Client: An aspartate on a strand of my target, paired with both an arginine and a lysine of my 67-residue minibinder, marks the site. The target is a DUF7668 domain-containing protein from Gammaproteobacteria.

Target sequence: MTVPIVKDEETQQPIPTIWRDTIVKIVDAIRFNNIDDFNAIPYVKGVSEKDAEGFQENIEDYGCRLTNLPDATWQSSTCQWMREYWDALIDLYTVEEGESDLALYLRVHEKGQKFEFEVMSIHVG

Starting binder: PRSLLLFVAERYQQKGRRRRASEKSVVAFLSFLQEAAERDPDYRLVSYRIRYDGDEVVLSPRVEPRQ

Modelled complex:
């Protein structure tokens, strides 16, 4: 099942299939708090140590440990075209709860025929 | 609609039950919503309610189009 790239200013969409491998790598790097692995992911804007600490603080404030990102996330995670980029909210999963209230907020930019990813925050929502 | 505030609020409403949101997590999310609202030309955060339900903290934001 392939989910296409959609530029719809009115309706949120499921996460395009071609973004998913990169998003899984992002979650893994955050899960293991590995800034070097994070900053090595192709087409992902690097983060500072301060940014990485912020992500970890938000996860700690929630009180759970992330798992790898399961395929179940693709049934609920969505993106919204914002005219120049997409905002995406990726539902995160935890050891303690399974499905959690935490989301990864990404911004995805189209650069020619490629996509660049920017991690904005992790929070409930 | 192309509004970060509305996009986030609609998703939050769609998630049904909240299970383990701590007070700190809810406050961080509220701060995020307030910042998104400050930058949104079309929608505003009218009000929000925080209630305690056992170990859970529930935020109920209300978002409306600007006049």
């Amino acid at each position: 099942m392939t989910v296409p790239i959609v530029k719809d200013e009115e309706t949120q969409q499921p996460i395009p299939t071609i973004w998913r491998d990169t998003i899984v790598k992002i979650v893994d790097a955050i899960r293991f708090n590995n800034i070097d692995d994070f900053n090595a992911i192709p087409y992902v804007k690097g983060v500072s140590e301060k940014d990485a600490e912020g992500f970890q603080e938000n996860i700690e404030d929630y009180g759970c440990r992330l798992t790898n990102l399961p395929d179940a996330t693709w049934q609920s995670s969505t993106c919204q075209w914002m005219r120049e980029y997409w905002d995406a909210l990726i539902d995160l999963y935890t050891v303690e709860e399974g499905e959690s209230d935490l989301a990864l907020y990404l911004r995805v930019h189209e650069k020619g025929q490629k996509f660049e990813f920017e991690v904005m925050s992790i929070h409930v929502g | 609609p192309r509004s970060l505030l509305l996009f986030v609020a609609e998703r939050y409403q769609q998630k049904g039950r909240r299970r383990r949101a701590s007070e700190k997590s809810v406050v961080a999310f509220l701060s995020f919503l307030q910042e998104a609202a400050e930058r949104d030309p079309d929608y505003r955060l009218v009000s929000y309610r925080i209630r305690y339900d056992g170990d859970e903290v529930v935020l109920s934001p209300r978002v409306e189009p600007r006049q």

Consultant: That is target Asp91, and its binder partners are Arg11 and Lys15 on helix 1. Further along that helix, Phe7 lies across the target's strands, while helix 2 covers target His123 to Gly125. All structures and outcomes here are computed, with no experiment behind them. Each step modifies the best design so far, the incumbent.

Client: What does Phe32 to Tyr do in binder helix 2?

Consultant: It comes out far behind in the prediction. Phe32 rests against target Tyr105 and His123, whereas the variant finds no reliable placement. The added hydroxyl may be hard to accommodate in this design.

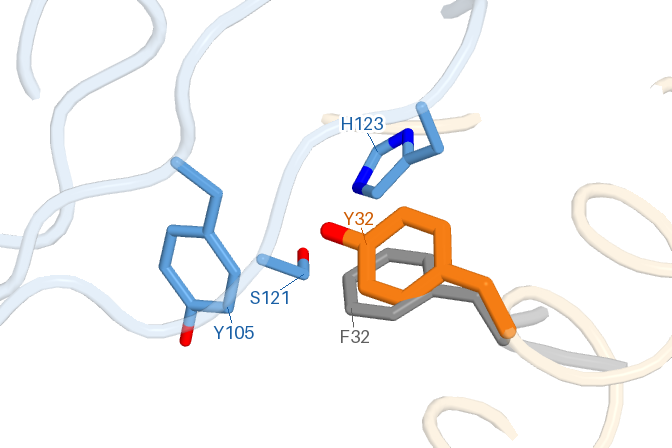
Phe32 to Tyr, overlaid on the earlier pose near target Tyr105 and His123, with the old side chain gray, the new orange and target residues blue. Dashes in these pictures mark polar contacts in a single prediction; the description keeps to bonds found in a majority of the models.

Client: And Arg11 to Val, Lys15 to Leu, Arg17 to Gly and Phe29 to Ile together?

Consultant: A large predicted loss, with no convincing bound arrangement. The substitutions remove the charges that pair with target Asp91 and the ring covering target His123 to Gly125, and glycine may loosen helix 1. Any of these could contribute.

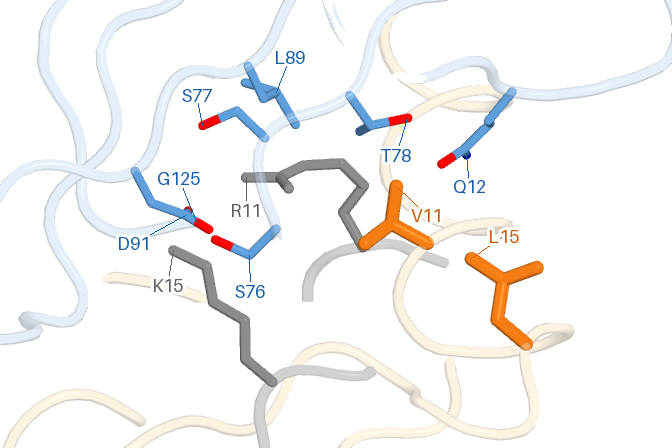
Arg11 to Val and Lys15 to Leu near target Leu89 and Asp91.

Client: What about Arg11 to Lys with Arg20 to Lys?

Consultant: That pair is less likely to bind, by the model. Lys11 still meets target Leu89 and Asp91 but drops arginine's hydrogen bond to the target Ser76 backbone. In the binder's loop, Lys20 loses the salt bridge to target Glu97. Keeping the charge apparently does not preserve arginine's reach.

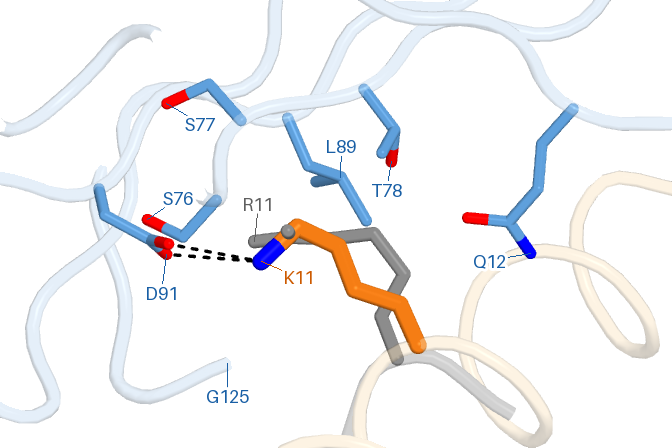
Arg11 to Lys near target Ser76, Leu89 and Asp91.

Client: Arg17 to Val and Arg18 to Lys, at the end of helix 1?

Consultant: They are computed to be unfavorable. Both arginines only graze target Asp101, and neither replacement keeps a lasting contact. Binder Glu10 gains a hydrogen bond to target Gln12, while binder Ser25 loses one to target Asp61, so the contacts offer no clear explanation.

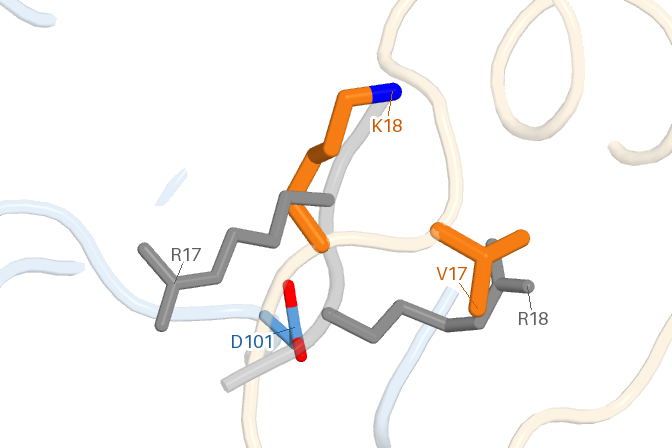
Arg17 to Val and Arg18 to Lys near target Asp101.

Client: How do Glu10 to Leu and Ser22 to Ile fare?

Consultant: They are predicted to diminish binding sharply. Position 10 skims target Gln12 either way. Isoleucine lacks the hydroxyl that lets loop residue Ser22 bond to the target Asp61 backbone, and binder Ser25 also loses its bonds to target Asp61 and Tyr62. Disruption of this polar patch is a plausible cause.

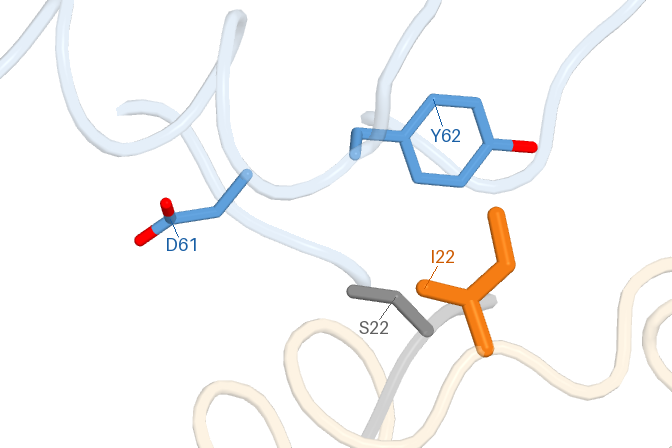
Ser22 to Ile near target Asp61 and Tyr62.

Client: And Arg2 to Pro, in the binder's opening loop?

Consultant: A predicted gain, making this the incumbent. Proline still lies against target Glu9, Met82 and Arg83, though the backbone hydrogen bond with Glu9 goes. Removing a positive charge beside target Arg83 probably relieves enough repulsion to compensate.

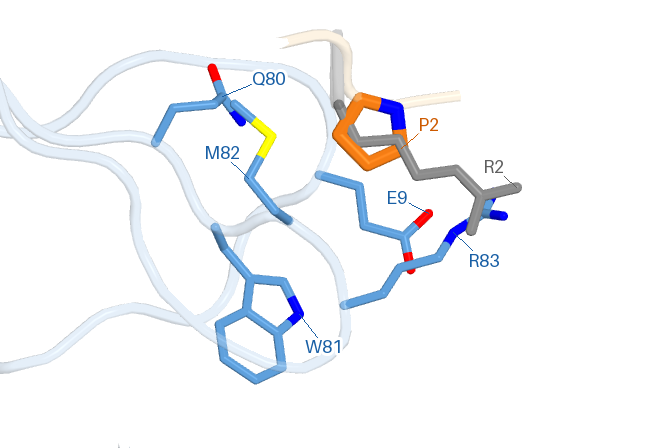
Arg2 to Pro near target Glu9, Met82 and Arg83.

Client: What follows from Arg11 to His with Tyr12 to Phe?

Consultant: The pair comes out ahead in the prediction, and both are kept. His11 trades the salt bridge with target Asp91 for a hydrogen bond and gives up a bond to target Gly125, but it touches target Thr78 as well as Leu89. Phe12 sits against target Gly125 as tyrosine does. Binder Ala28 also comes to rest on target His123.

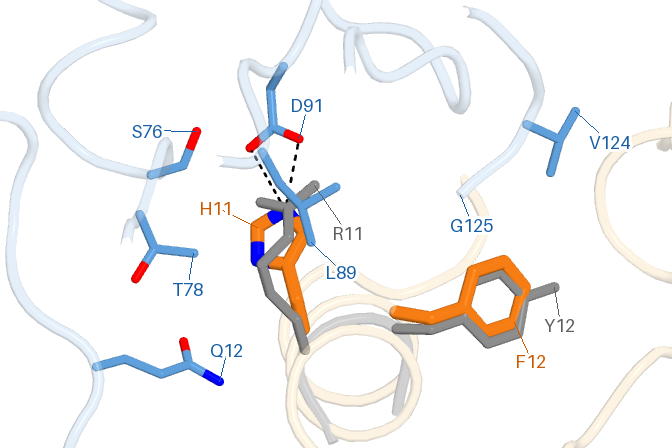
Arg11 to His and Tyr12 to Phe near target Thr78, Leu89, Asp91 and Gly125.

Client: Lys24 to Arg and Phe29 to Leu, in helix 2?

Consultant: By the model, that variant is much less likely to bind. Arg24 loses lysine's contact with target Asp61, and Leu29 reaches target Val124 but no longer Gly125. Binder Ser25 and Ala28 lose packing too, suggesting that helix 2 sits less snugly.

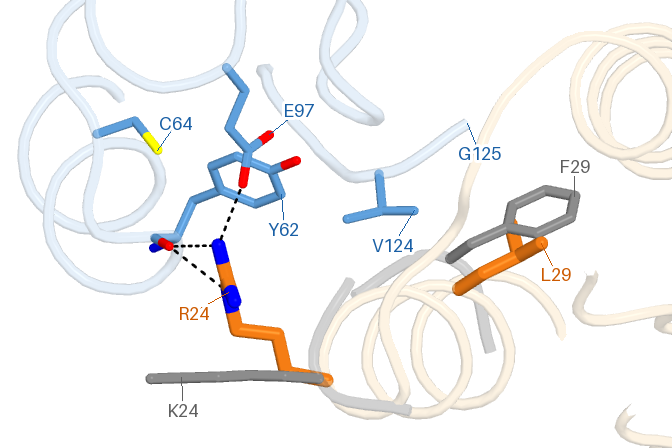
Lys24 to Arg and Phe29 to Leu near target Tyr62, Val124 and Gly125, with the old binder overlaid on the new pose.

Client: What does His11 to Arg do by itself?

Consultant: It brings a large predicted loss. Arginine regains the salt bridge to target Asp91 and the bond to Gly125 but leaves target Thr78, while binder Lys15 loses its bond to the target Asp101 backbone. With Phe12 unchanged, this isolates a preference for histidine, perhaps because a compact ring fits better among its neighbors.

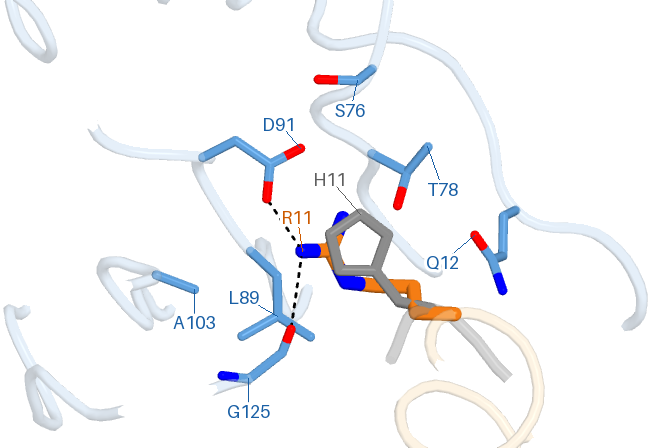
His11 to Arg near target Thr78, Leu89, Asp91 and Gly125.

Client: And Pro1 to Ser with Phe7 to Met?

Consultant: They come out behind in the prediction. Position 1 hardly meets target Arg83 in either form. Met7 keeps most of phenylalanine's broad footprint, including target Thr78 to Gln80 and Asp87 to Leu89, but misses target Met82. A flexible chain may fill that surface less well than a flat ring.

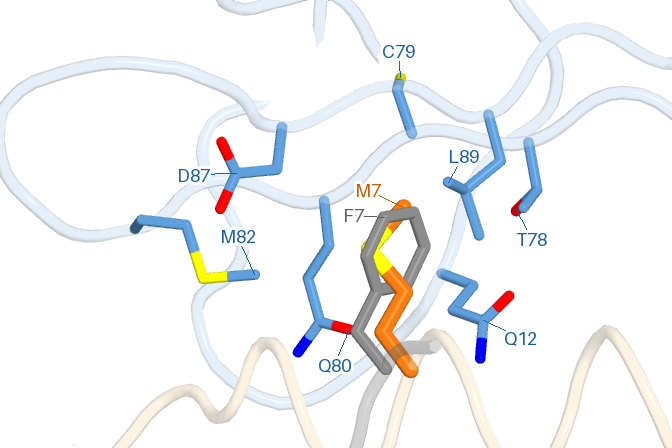
Phe7 to Met near target Gln80, Met82 and Leu89.

Client: How about Glu10 to Lys, Lys15 to Arg, Phe29 to Tyr and Phe32 to Lys?

Consultant: The set is computed to be strongly unfavorable. Positions 10, 15 and 29 keep their partners, but Lys32 holds only target His123, losing Tyr105. Binder His11, Ser25 and Ala28 also shed packing contacts. Losing the ring at 32 may matter, though no substitution is isolated.

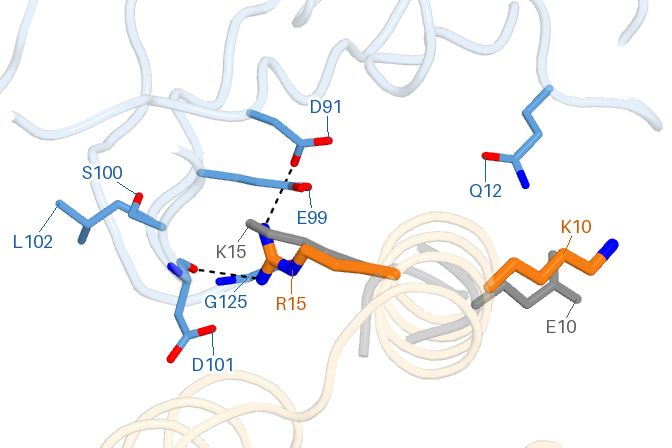
Lys15 to Arg and Glu10 to Lys near target Gln12, Asp91 and Asp101.

Client: Ala28 to Ser, in helix 2?

Consultant: It is predicted to diminish binding. Alanine's methyl group rests on target His123, whereas serine merely brushes that residue and target Asn58. Some contacts appear elsewhere, but binder Lys15 loses its bond to target Gly125. The spot seems to suit a small nonpolar group.

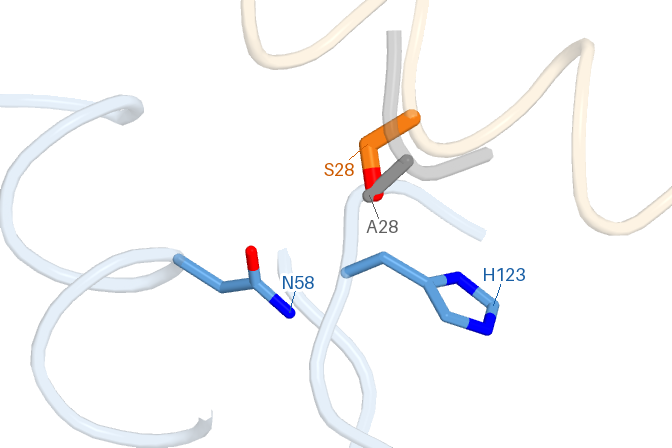
Ala28 to Ser near target Asn58 and His123.

Client: What of Gln14 to Arg, Phe32 to Tyr, Ala36 to Val and Val63 to Ile?

Consultant: Together they are predicted to boost binding, and all pass into the incumbent. Arg14 hydrogen-bonds to target Gln12, which glutamine only grazes. Binder Arg18 gains a salt bridge to target Asp91, and binder Lys24 switches from packing against target Asp61 to bonding with its backbone. Val36 in helix 2 and Ile63 in strand 2 make no lasting target contact, so they may act through the binder's fold. Tyr32 keeps target His123 but loses Tyr105. Since that substitution alone is a large predicted loss in the starting design, it may simply be tolerated in this new setting.

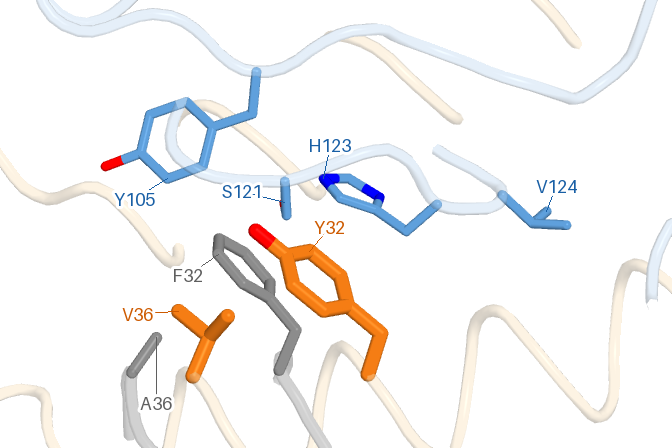
Phe32 to Tyr and Ala36 to Val, with target Tyr105, His123 and Val124.

Client: And Arg18 to Tyr?

Consultant: That step falls far behind in the prediction. Arg18 now forms salt bridges with target Asp91 and Glu99, and tyrosine finds no steady partner. Neighboring binder Arg19 also loses its hold on target Glu97 and Glu99. This acidic patch appears to suit arginine's long, charged side chain.

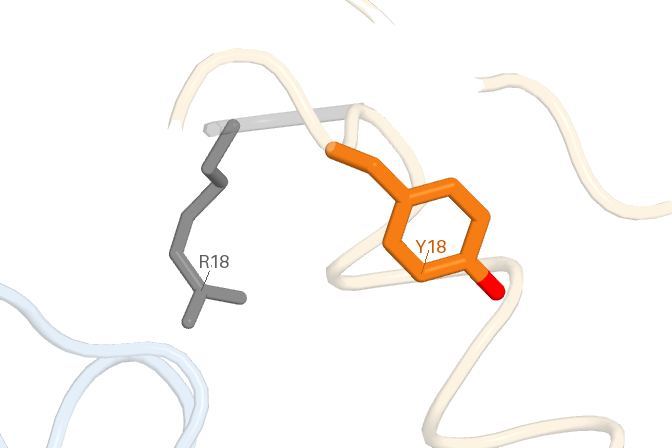
Arg18 to Tyr, with the old binder overlaid on the new pose and no target residue near enough to draw.

Client: Glu10 to Asp, Lys15 to Arg, Ala21 to Tyr and Arg39 to Lys?

Consultant: A large predicted loss. Asp10 keeps the bond to target Gln12, Lys39 stays off the interface, and Tyr21 adds packing against target Asp101 and Val124. Arg15 retains target Asp91 but swaps backbone partners from target Asp101 and Gly125 to Ser100. Binder Arg18 loses its own bridge to Asp91, so the bulkier residues may crowd the charged network.

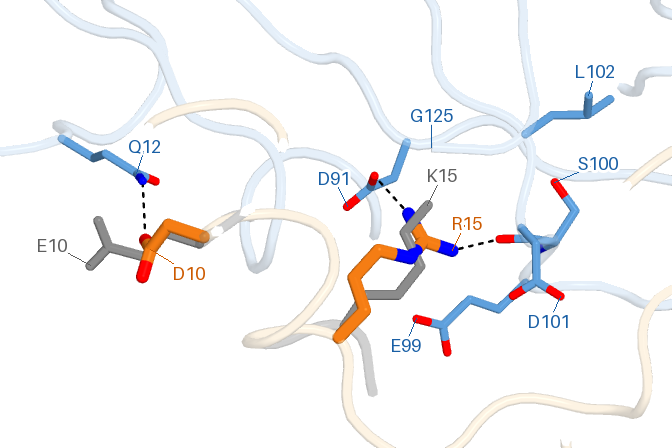
Lys15 to Arg and Glu10 to Asp near target Gln12, Asp91 and Ser100.

Client: What does Leu4 to Glu do, early in helix 1?

Consultant: It is computed to be highly unfavorable. Leucine lies against target Asp87 and Tyr105. Glutamate gains a hydrogen bond to that tyrosine and a salt bridge to target Arg107, but puts a negative charge beside Asp87. Repulsion and lost nonpolar packing probably outweigh the new bonds.

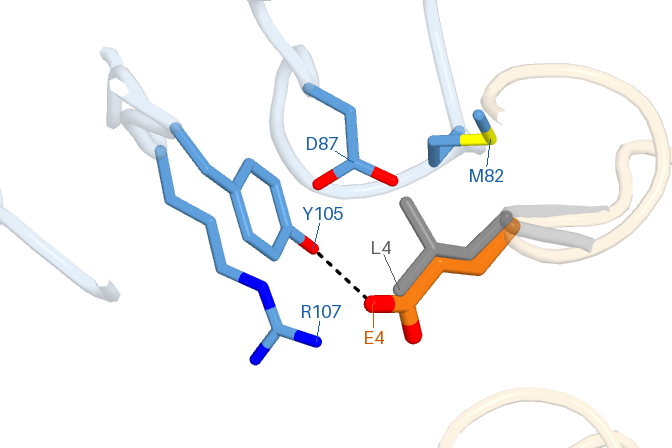
Leu4 to Glu near target Asp87, Tyr105 and Arg107.

Client: And Ser3 to Phe with Phe7 to Asp?

Consultant: The model makes that variant far less likely to bind and cannot place it reliably. Ser3 only skims target Met82, while Phe7 spreads across the target's strands. Replacing that ring with a short acid near target Asp87 is the likelier cause, although the substitutions are not separated.

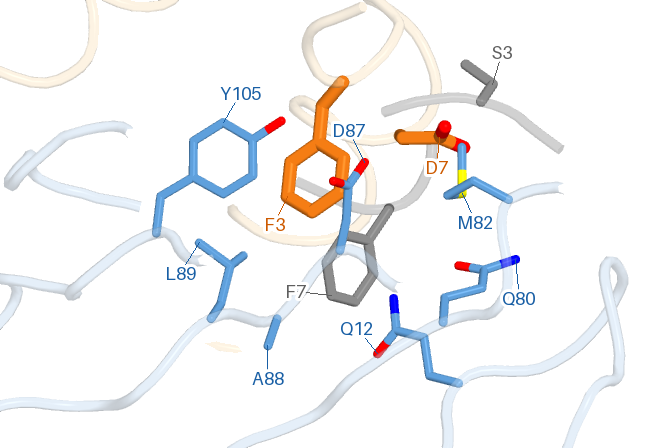
Phe7 to Asp and Ser3 to Phe near target Met82, Asp87 and Leu89.

Client: Which design is best overall?

Consultant: The incumbent carrying Arg2 to Pro, Arg11 to His, Tyr12 to Phe, Gln14 to Arg, Phe32 to Tyr, Ala36 to Val and Val63 to Ile. It comes out far ahead of the start in the prediction, with a confidently modelled interface.

Final binder: PPSLLLFVAEHFQRKGRRRRASEKSVVAFLSYLQEVAERDPDYRLVSYRIRYDGDEVVLSPRIEPRQ

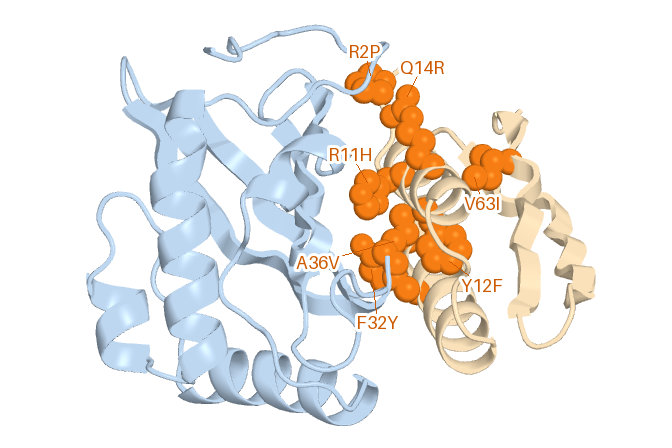
The whole final complex, with the target pale blue, the binder pale orange and side chains that differ from the start as orange spheres.

Client: So what does this target want from a binder?

Consultant: The predictions favor nonpolar cover for the target's strands, from a broad ring at binder position 7 and leucine at 4, with uncharged proline at 2 beside target Arg83. Near target Asp91 they prefer histidine to arginine at 11, while binder Lys15, Arg18 and Arg19 supply positive charge to that aspartate and the acidic loop nearby. On helix 2 they favor small, nonpolar Ala28, and the best design keeps aromatic rings at 29 and 32 over target His123 to Gly125, though the evidence for those rings comes from combined substitutions.

They disfavor acidic side chains facing target Asp87, serine at 28 and tyrosine at 18, and tyrosine at 32 appears to depend on its surroundings. Avoid treating lysine and arginine as interchangeable, too: every step containing such a swap is a predicted loss, although none tests one alone.